Engineer: The target is a MoaD/ThiS family protein: MIKNKNISVTIKFFIDLLEFGPPKTETKMPIGSSINSIIKQYKIPIEKKKLIILINGIPQYDCEIALKNGDTIAFFPPLAGG

The starting antibody Fv, numbered sequentially along each chain, is: VH: QVQLQESGPGLVKPSETLSLTCTVSGFSLSLSPWHWVRQAPGKGLEWLGVIRPGVFTYYNTPFTSRLTISVDTSKNQFSLKLSSVTAADTAVYYCARQRGLVFYHWGQGTLVTVSS VL: EIVLTQSPDFQSVTPKEKVTITCRASQSLLKLLHWYQQKPDQSPKLLIKHASTRLSGIPSRFSGSGSGTDFTLTINSLEAEDAATYYCQQGFSWPKTFGQGTKLEIK

Analyst: Every structure and outcome here is a computed prediction, without experimental confirmation.

Engineer: VL Leu32 rests against target Ile15. Should I expect Leu32Tyr to leave binding intact, or change it?

Analyst: Change it, for the better, according to the prediction, so this becomes the baseline. The tyrosine still meets Ile15. No new partner explains the gain, though a broad ring may cover that hydrophobic side chain better.

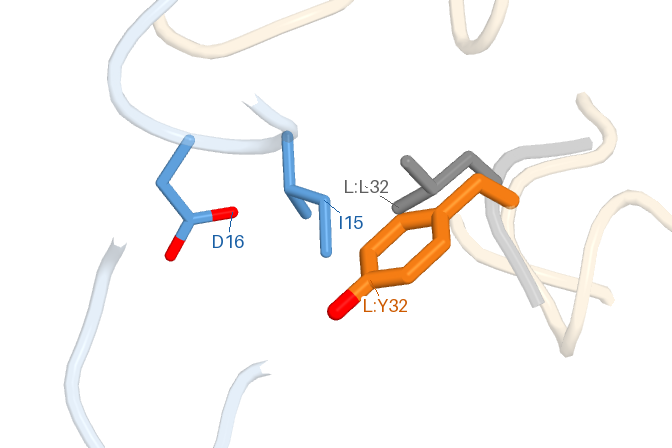
VL Leu32Tyr beside target Ile15 and Asp16, with the old side chain gray, the new one orange and target residues blue. These views use one predicted model apiece and draw its polar contacts as dashes; a bond that most other predictions lack is treated as absent in the text.

Engineer: VL Trp94 lies against target Leu18, Pro22 and Pro23. Would Trp94Tyr be a step backward?

Analyst: Yes, predicted binding worsens sharply, and the baseline stays. Tyrosine reaches Leu18 and Pro23 but loses Pro22. In this setting, the smaller ring seems to give up nonpolar contact without compensation.

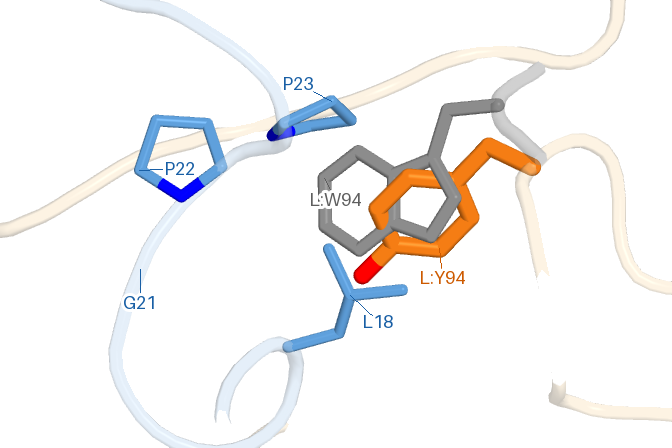
VL Trp94Tyr with target Leu18, Gly21, Pro22 and Pro23.

Engineer: VH Pro33 touches target Glu19, VH Val55 meets target Tyr42, and VH Gln98 grazes target Leu18 and Glu19. Is Pro33Lys/Val55Ile/Gln98Val likely to strengthen binding?

Analyst: No, it is predicted to be about neutral and is not kept. The lysine hydrogen-bonds to the Glu19 backbone, the isoleucine also reaches target Lys43, and the new valine has no stable contact. VL Tyr32 gains a hydrogen bond to target Asp16, while VH Arg52 stops packing against target Phe20. Gains and losses may cancel.

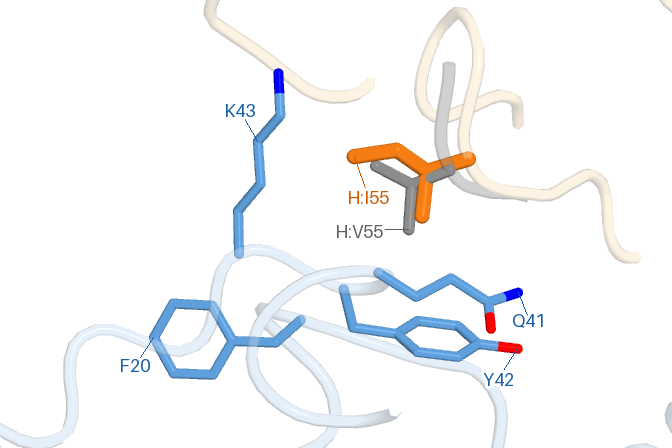
VH Val55Ile with target Phe20, Gln41, Tyr42 and Lys43.

Engineer: VH Pro53 has no lasting target contact, while VH Leu101 touches target Ile15 and Asp16. VL Tyr32 also meets Ile15, and VL Phe92 brushes target Ile15 and Leu18. Should I expect VH Pro53Met/Leu101Tyr with VL Tyr32Phe/Phe92Ile to change binding?

Analyst: Yes, much for the worse in the prediction, so the baseline holds. The antibody cannot be placed reliably, leaving no contacts to explain the result. Reshaping several side chains around Ile15 might spoil the fit, but no single mutation can be blamed.

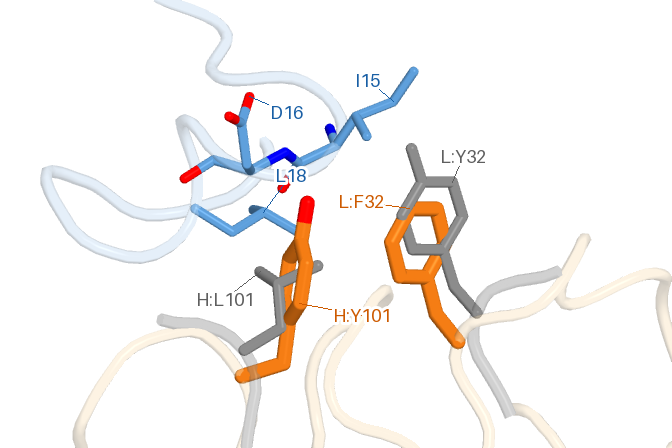
VH Leu101Tyr and VL Tyr32Phe with target Ile15, Asp16 and Leu18.

Engineer: VH Phe56 covers target Gly21 and Pro22, VH Tyr58 skims target Pro22 and Pro23, and the VH Gly100 backbone hydrogen-bonds to target Glu19. VL Leu30 has no consistent contact. Would VH Phe56Tyr/Tyr58His/Gly100Glu with VL Leu30Ile be a step backward?

Analyst: Yes, modelled binding worsens greatly, and the variant is dropped. No trustworthy binding arrangement emerges. A glutamate near Glu19 could cause charge repulsion, although its effect cannot be separated from the others.

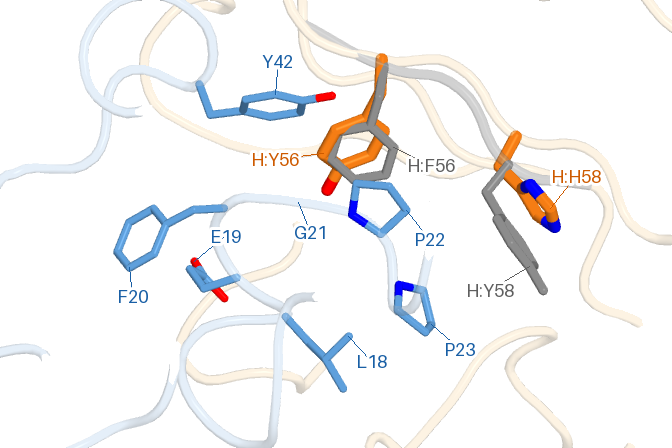
VH Phe56Tyr/Tyr58His with target Leu18 through Pro23 and Tyr42.

Engineer: VH Gln98 only grazes target Leu18 and Glu19, and VH Val102 and VL Ser93 make no regular contact. VL Trp94 covers target Leu18, Pro22 and Pro23. Is VH Gln98Ser/Val102Ile with VL Ser93Asn/Trp94Tyr likely to strengthen binding?

Analyst: Yes, that is the prediction, and all four mutations join the baseline. VL Tyr94 touches Leu18 and Pro23 and now hydrogen-bonds to the Leu18 backbone. VL Asn93 brushes Leu18, while VH Ser98 and Ile102 have no stable contact. VH Phe56 gains target Phe20, and VH Leu101 gains target Glu19.

Trp94Tyr alone is strongly unfavorable and lacks that hydrogen bond. The accompanying mutations may adjust the loops so that the tyrosine can form it, but the credit belongs to the group.

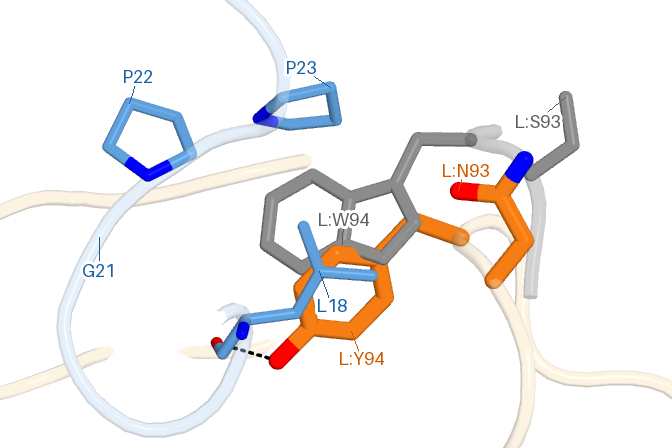
VL Ser93Asn/Trp94Tyr with target Leu18, Gly21, Pro22 and Pro23.

Engineer: VH Arg52 leans on target Phe20 and hydrogen-bonds to the target backbone at Phe20, Tyr42 and Lys43. Should I expect Arg52Asp to leave binding intact, or change it?

Analyst: Change it, with a large predicted loss, so arginine stays. The complex is too uncertain to read. Aspartate is short and negative, and presumably cannot replace a long side chain donating hydrogen bonds to backbone carbonyls.

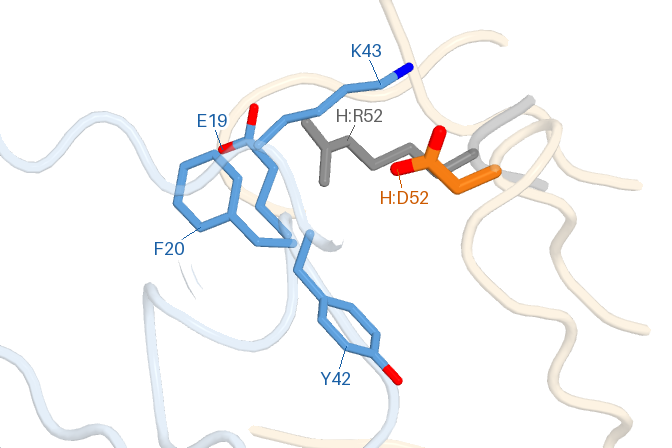
VH Arg52Asp with target Glu19, Phe20, Tyr42 and Lys43.

Engineer: VH Gly100 bonds through its backbone to target Glu19, VH Leu101 contacts target Asp16, Leu18 and Glu19, and VL Phe92 meets target Ile15. Would VH Gly100Gln/Leu101Thr with VL Phe92Leu be a step backward?

Analyst: Yes, predicted binding worsens, and the baseline is unchanged. The glutamine preserves the backbone bond and VL Leu92 still meets Ile15, but the threonine only skims Ile15 and Asp16. Lost packing from that smaller, more polar side chain is a plausible cause, though it is not isolated.

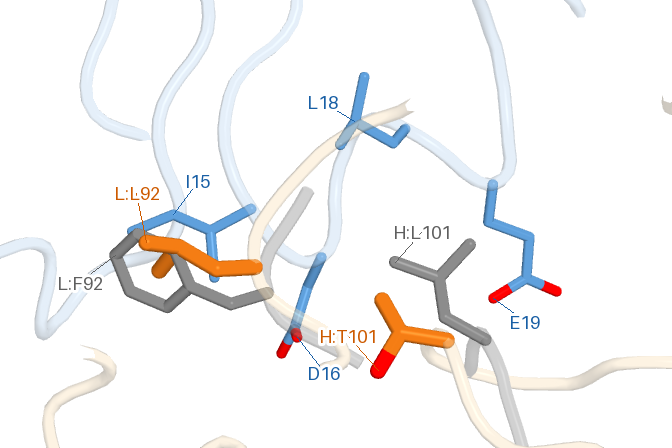
VH Leu101Thr and VL Phe92Leu with target Ile15, Asp16, Leu18 and Glu19.

Engineer: VH Arg52 holds the target backbone, VH Phe56 spans target Phe20 through Pro22, and VL Asn93 lightly touches target Leu18. Is VH Arg52Met/Phe56Ser with VL Asn93Trp likely to strengthen binding?

Analyst: No, it is expected to weaken it greatly and is set aside. There is no dependable placement to inspect. Removing both the arginine's hydrogen-bond donors and an aromatic ring could be costly, and the tryptophan might add crowding.

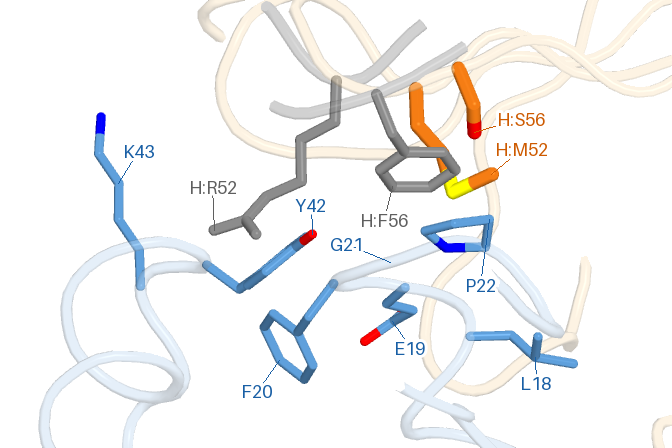
VH Arg52Met/Phe56Ser with target Leu18 through Pro22, Tyr42 and Lys43.

Engineer: VH Arg52 combines its backbone bonds with packing against target Phe20. Should I expect Arg52Leu alone to preserve binding, or change it?

Analyst: Change it, for the worse, as modelled, so the baseline stands. Leucine keeps the Phe20 contact but none of those bonds. VH Leu101 also loses target Asp16 and Glu19, and VL Tyr94 loses its bond to target Leu18. Hydrophobic packing appears to do only part of the arginine's job.

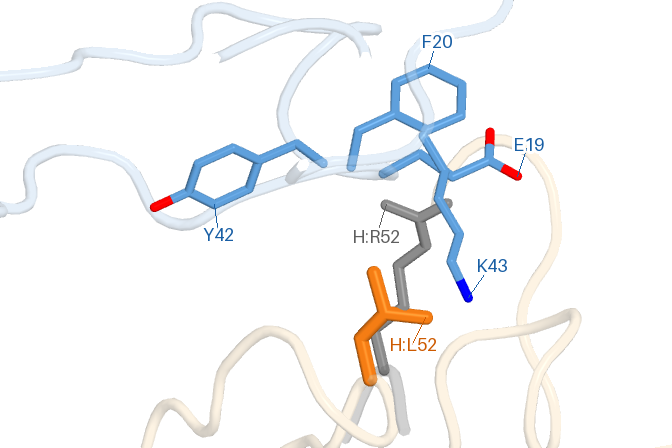
VH Arg52Leu with target Glu19, Phe20, Tyr42 and Lys43.

Engineer: VH Tyr58 sits against target Pro23. Would Tyr58Pro be a step backward?

Analyst: Yes, predicted binding falls steeply, and tyrosine is retained. The new proline has no lasting contact, VH Arg52 loses its bond to target Phe20, and VH Leu101 leaves target Asp16. Aromatic rings pack well against proline, so that loss probably matters, and a proline in the binder may also distort its backbone.

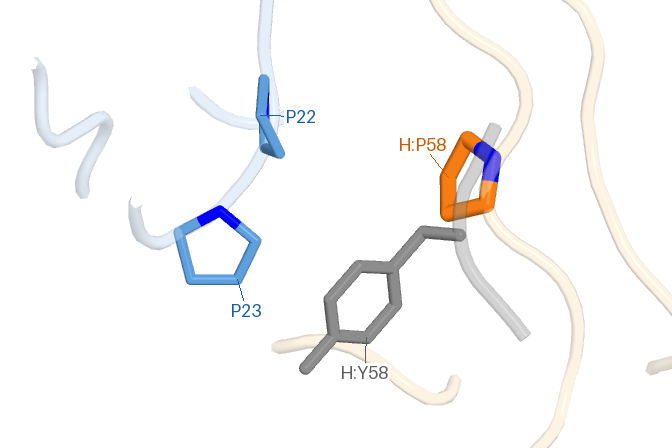
VH Tyr58Pro with target Pro22 and Pro23.

Engineer: VH Arg52 bonds to the target backbone, VH Val55 touches target Tyr42, VH Phe56 covers target Phe20 through Pro22, and VH Arg99 grazes target Glu19. Is Arg52Phe/Val55Glu/Phe56Thr/Arg99Asn likely to strengthen binding?

Analyst: No, computed binding is far weaker, and nothing carries forward. The antibody shifts. The new phenylalanine lies along target Glu19 through Pro22, the threonine meets Pro22 and Tyr42, the asparagine brushes target Asp16 and Glu19, and the new glutamate finds no stable partner. VH Gly100 loses its Glu19 bond, and VH Leu101 loses target Leu18 and Glu19. The new packing apparently cannot replace those anchors.

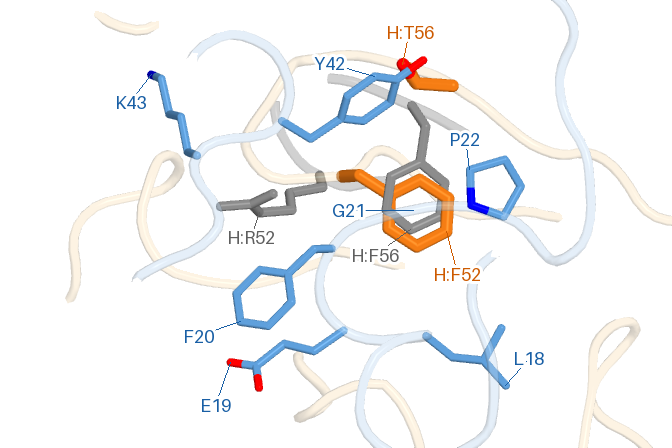
VH Arg52Phe/Phe56Thr with target Leu18 through Pro22, Tyr42 and Lys43.

Engineer: With VH Arg52 bonded to target Phe20, Tyr42 and Lys43, should I expect Arg52Glu to leave binding intact, or change it?

Analyst: Change it, much for the worse by prediction, so arginine remains. The glutamate hardly reaches target Glu19. VH Pro33 loses Glu19 and VH Leu101 loses target Asp16, although VH Val55 gains Lys43 and VH Tyr58 gains target Pro22. Both acidic replacements fare worse than leucine, suggesting that negative charge suits this patch of carbonyls and carboxylate especially poorly.

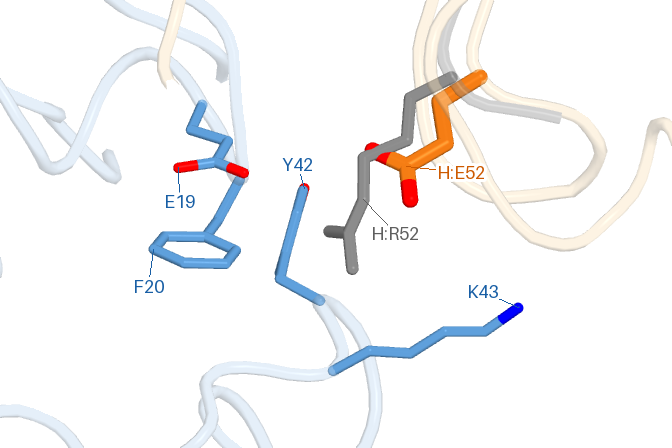
VH Arg52Glu with target Glu19, Phe20, Tyr42 and Lys43.

Engineer: VH Pro33 rests on target Glu19, VH Arg99 grazes it, and the VH Gly100 backbone bonds to it. Would Pro33Ser/Arg99His/Gly100Leu be a step backward?

Analyst: No, a predicted step forward, and it becomes the baseline. VH Ser33 hydrogen-bonds to Glu19 through both backbone and side chain, which proline cannot do. VH His99 still only grazes it. VH Leu100 keeps the backbone bond and adds packing against target Asp16, Phe20 and Lys49.

VH Arg52 trades its bonds to the target backbone for a salt bridge with Glu19, which also gains hydrogen bonds from VH Ser98 and the VH Leu101 backbone. Surrounding that carboxylate with donors, with more packing nearby, probably explains the trio's gain.

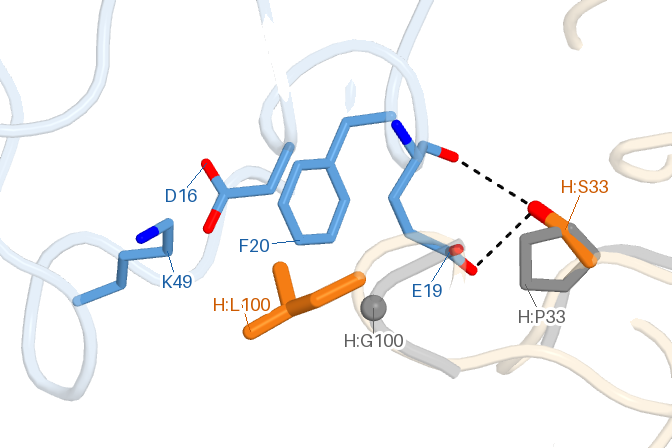
VH Pro33Ser/Gly100Leu with target Asp16, Glu19, Phe20 and Lys49.

Engineer: VH Ser32 skims target Glu19, and VH Arg52 pairs with it while touching target Phe20. VH Leu101 contacts target Leu18 and Glu19, bonding to the latter through its backbone. Is Ser32Thr/Arg52Trp/Leu101Glu likely to strengthen binding?

Analyst: No, predicted binding is far weaker, so the baseline is kept. No reliable complex forms in the model. Removing Glu19's positive partner while adding a negative charge nearby is a possible cause.

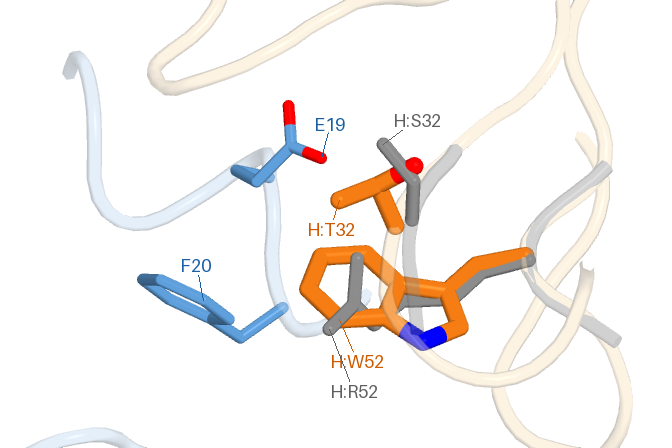
VH Ser32Thr/Arg52Trp, laid onto the earlier design's pose, with target Glu19 and Phe20.

Engineer: Which design is best overall?

Analyst: It carries VH Pro33Ser/Gln98Ser/Arg99His/Gly100Leu/Val102Ile and VL Leu32Tyr/Ser93Asn/Trp94Tyr. Its interface is confidently modelled, and its predicted binding is far better than the starting design's: VH: QVQLQESGPGLVKPSETLSLTCTVSGFSLSLSSWHWVRQAPGKGLEWLGVIRPGVFTYYNTPFTSRLTISVDTSKNQFSLKLSSVTAADTAVYYCARSHLLIFYHWGQGTLVTVSS VL: EIVLTQSPDFQSVTPKEKVTITCRASQSLLKYLHWYQQKPDQSPKLLIKHASTRLSGIPSRFSGSGSGTDFTLTINSLEAEDAATYYCQQGFNYPKTFGQGTKLEIK

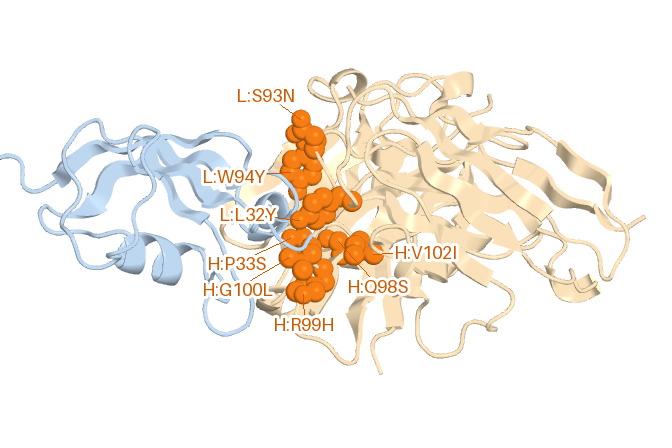
The final complex, with the target pale blue, the binder pale orange and side chains that differ from the start as orange spheres.

Engineer: What does this target want from a binder?

Analyst: The predictions favor hydrogen-bond donors around target Glu19: small hydroxyl side chains at VH 33 and 98, the backbone of VH 100 and 101, and arginine at VH 52. Every variant that replaces this arginine fares worse.

Around that center, they favor hydrophobic and aromatic packing. Leucines at VH 100 and 101 cover target Asp16, Leu18 and Phe20, and VH Val55 meets target Tyr42. Rings at VH 56 and 58 follow target Phe20 through Pro23, while those at VL 32 and 92 cover target Ile15. Tyrosine at VL 94 is favored only alongside its companion mutations, where it bonds to the target Leu18 backbone.

They argue against acidic residues at VH 52 and proline at VH 58. Less certainly, since these occur only in combinations, they disfavor acids at VH 100 or 101 and small polar side chains at VH 56 or 101.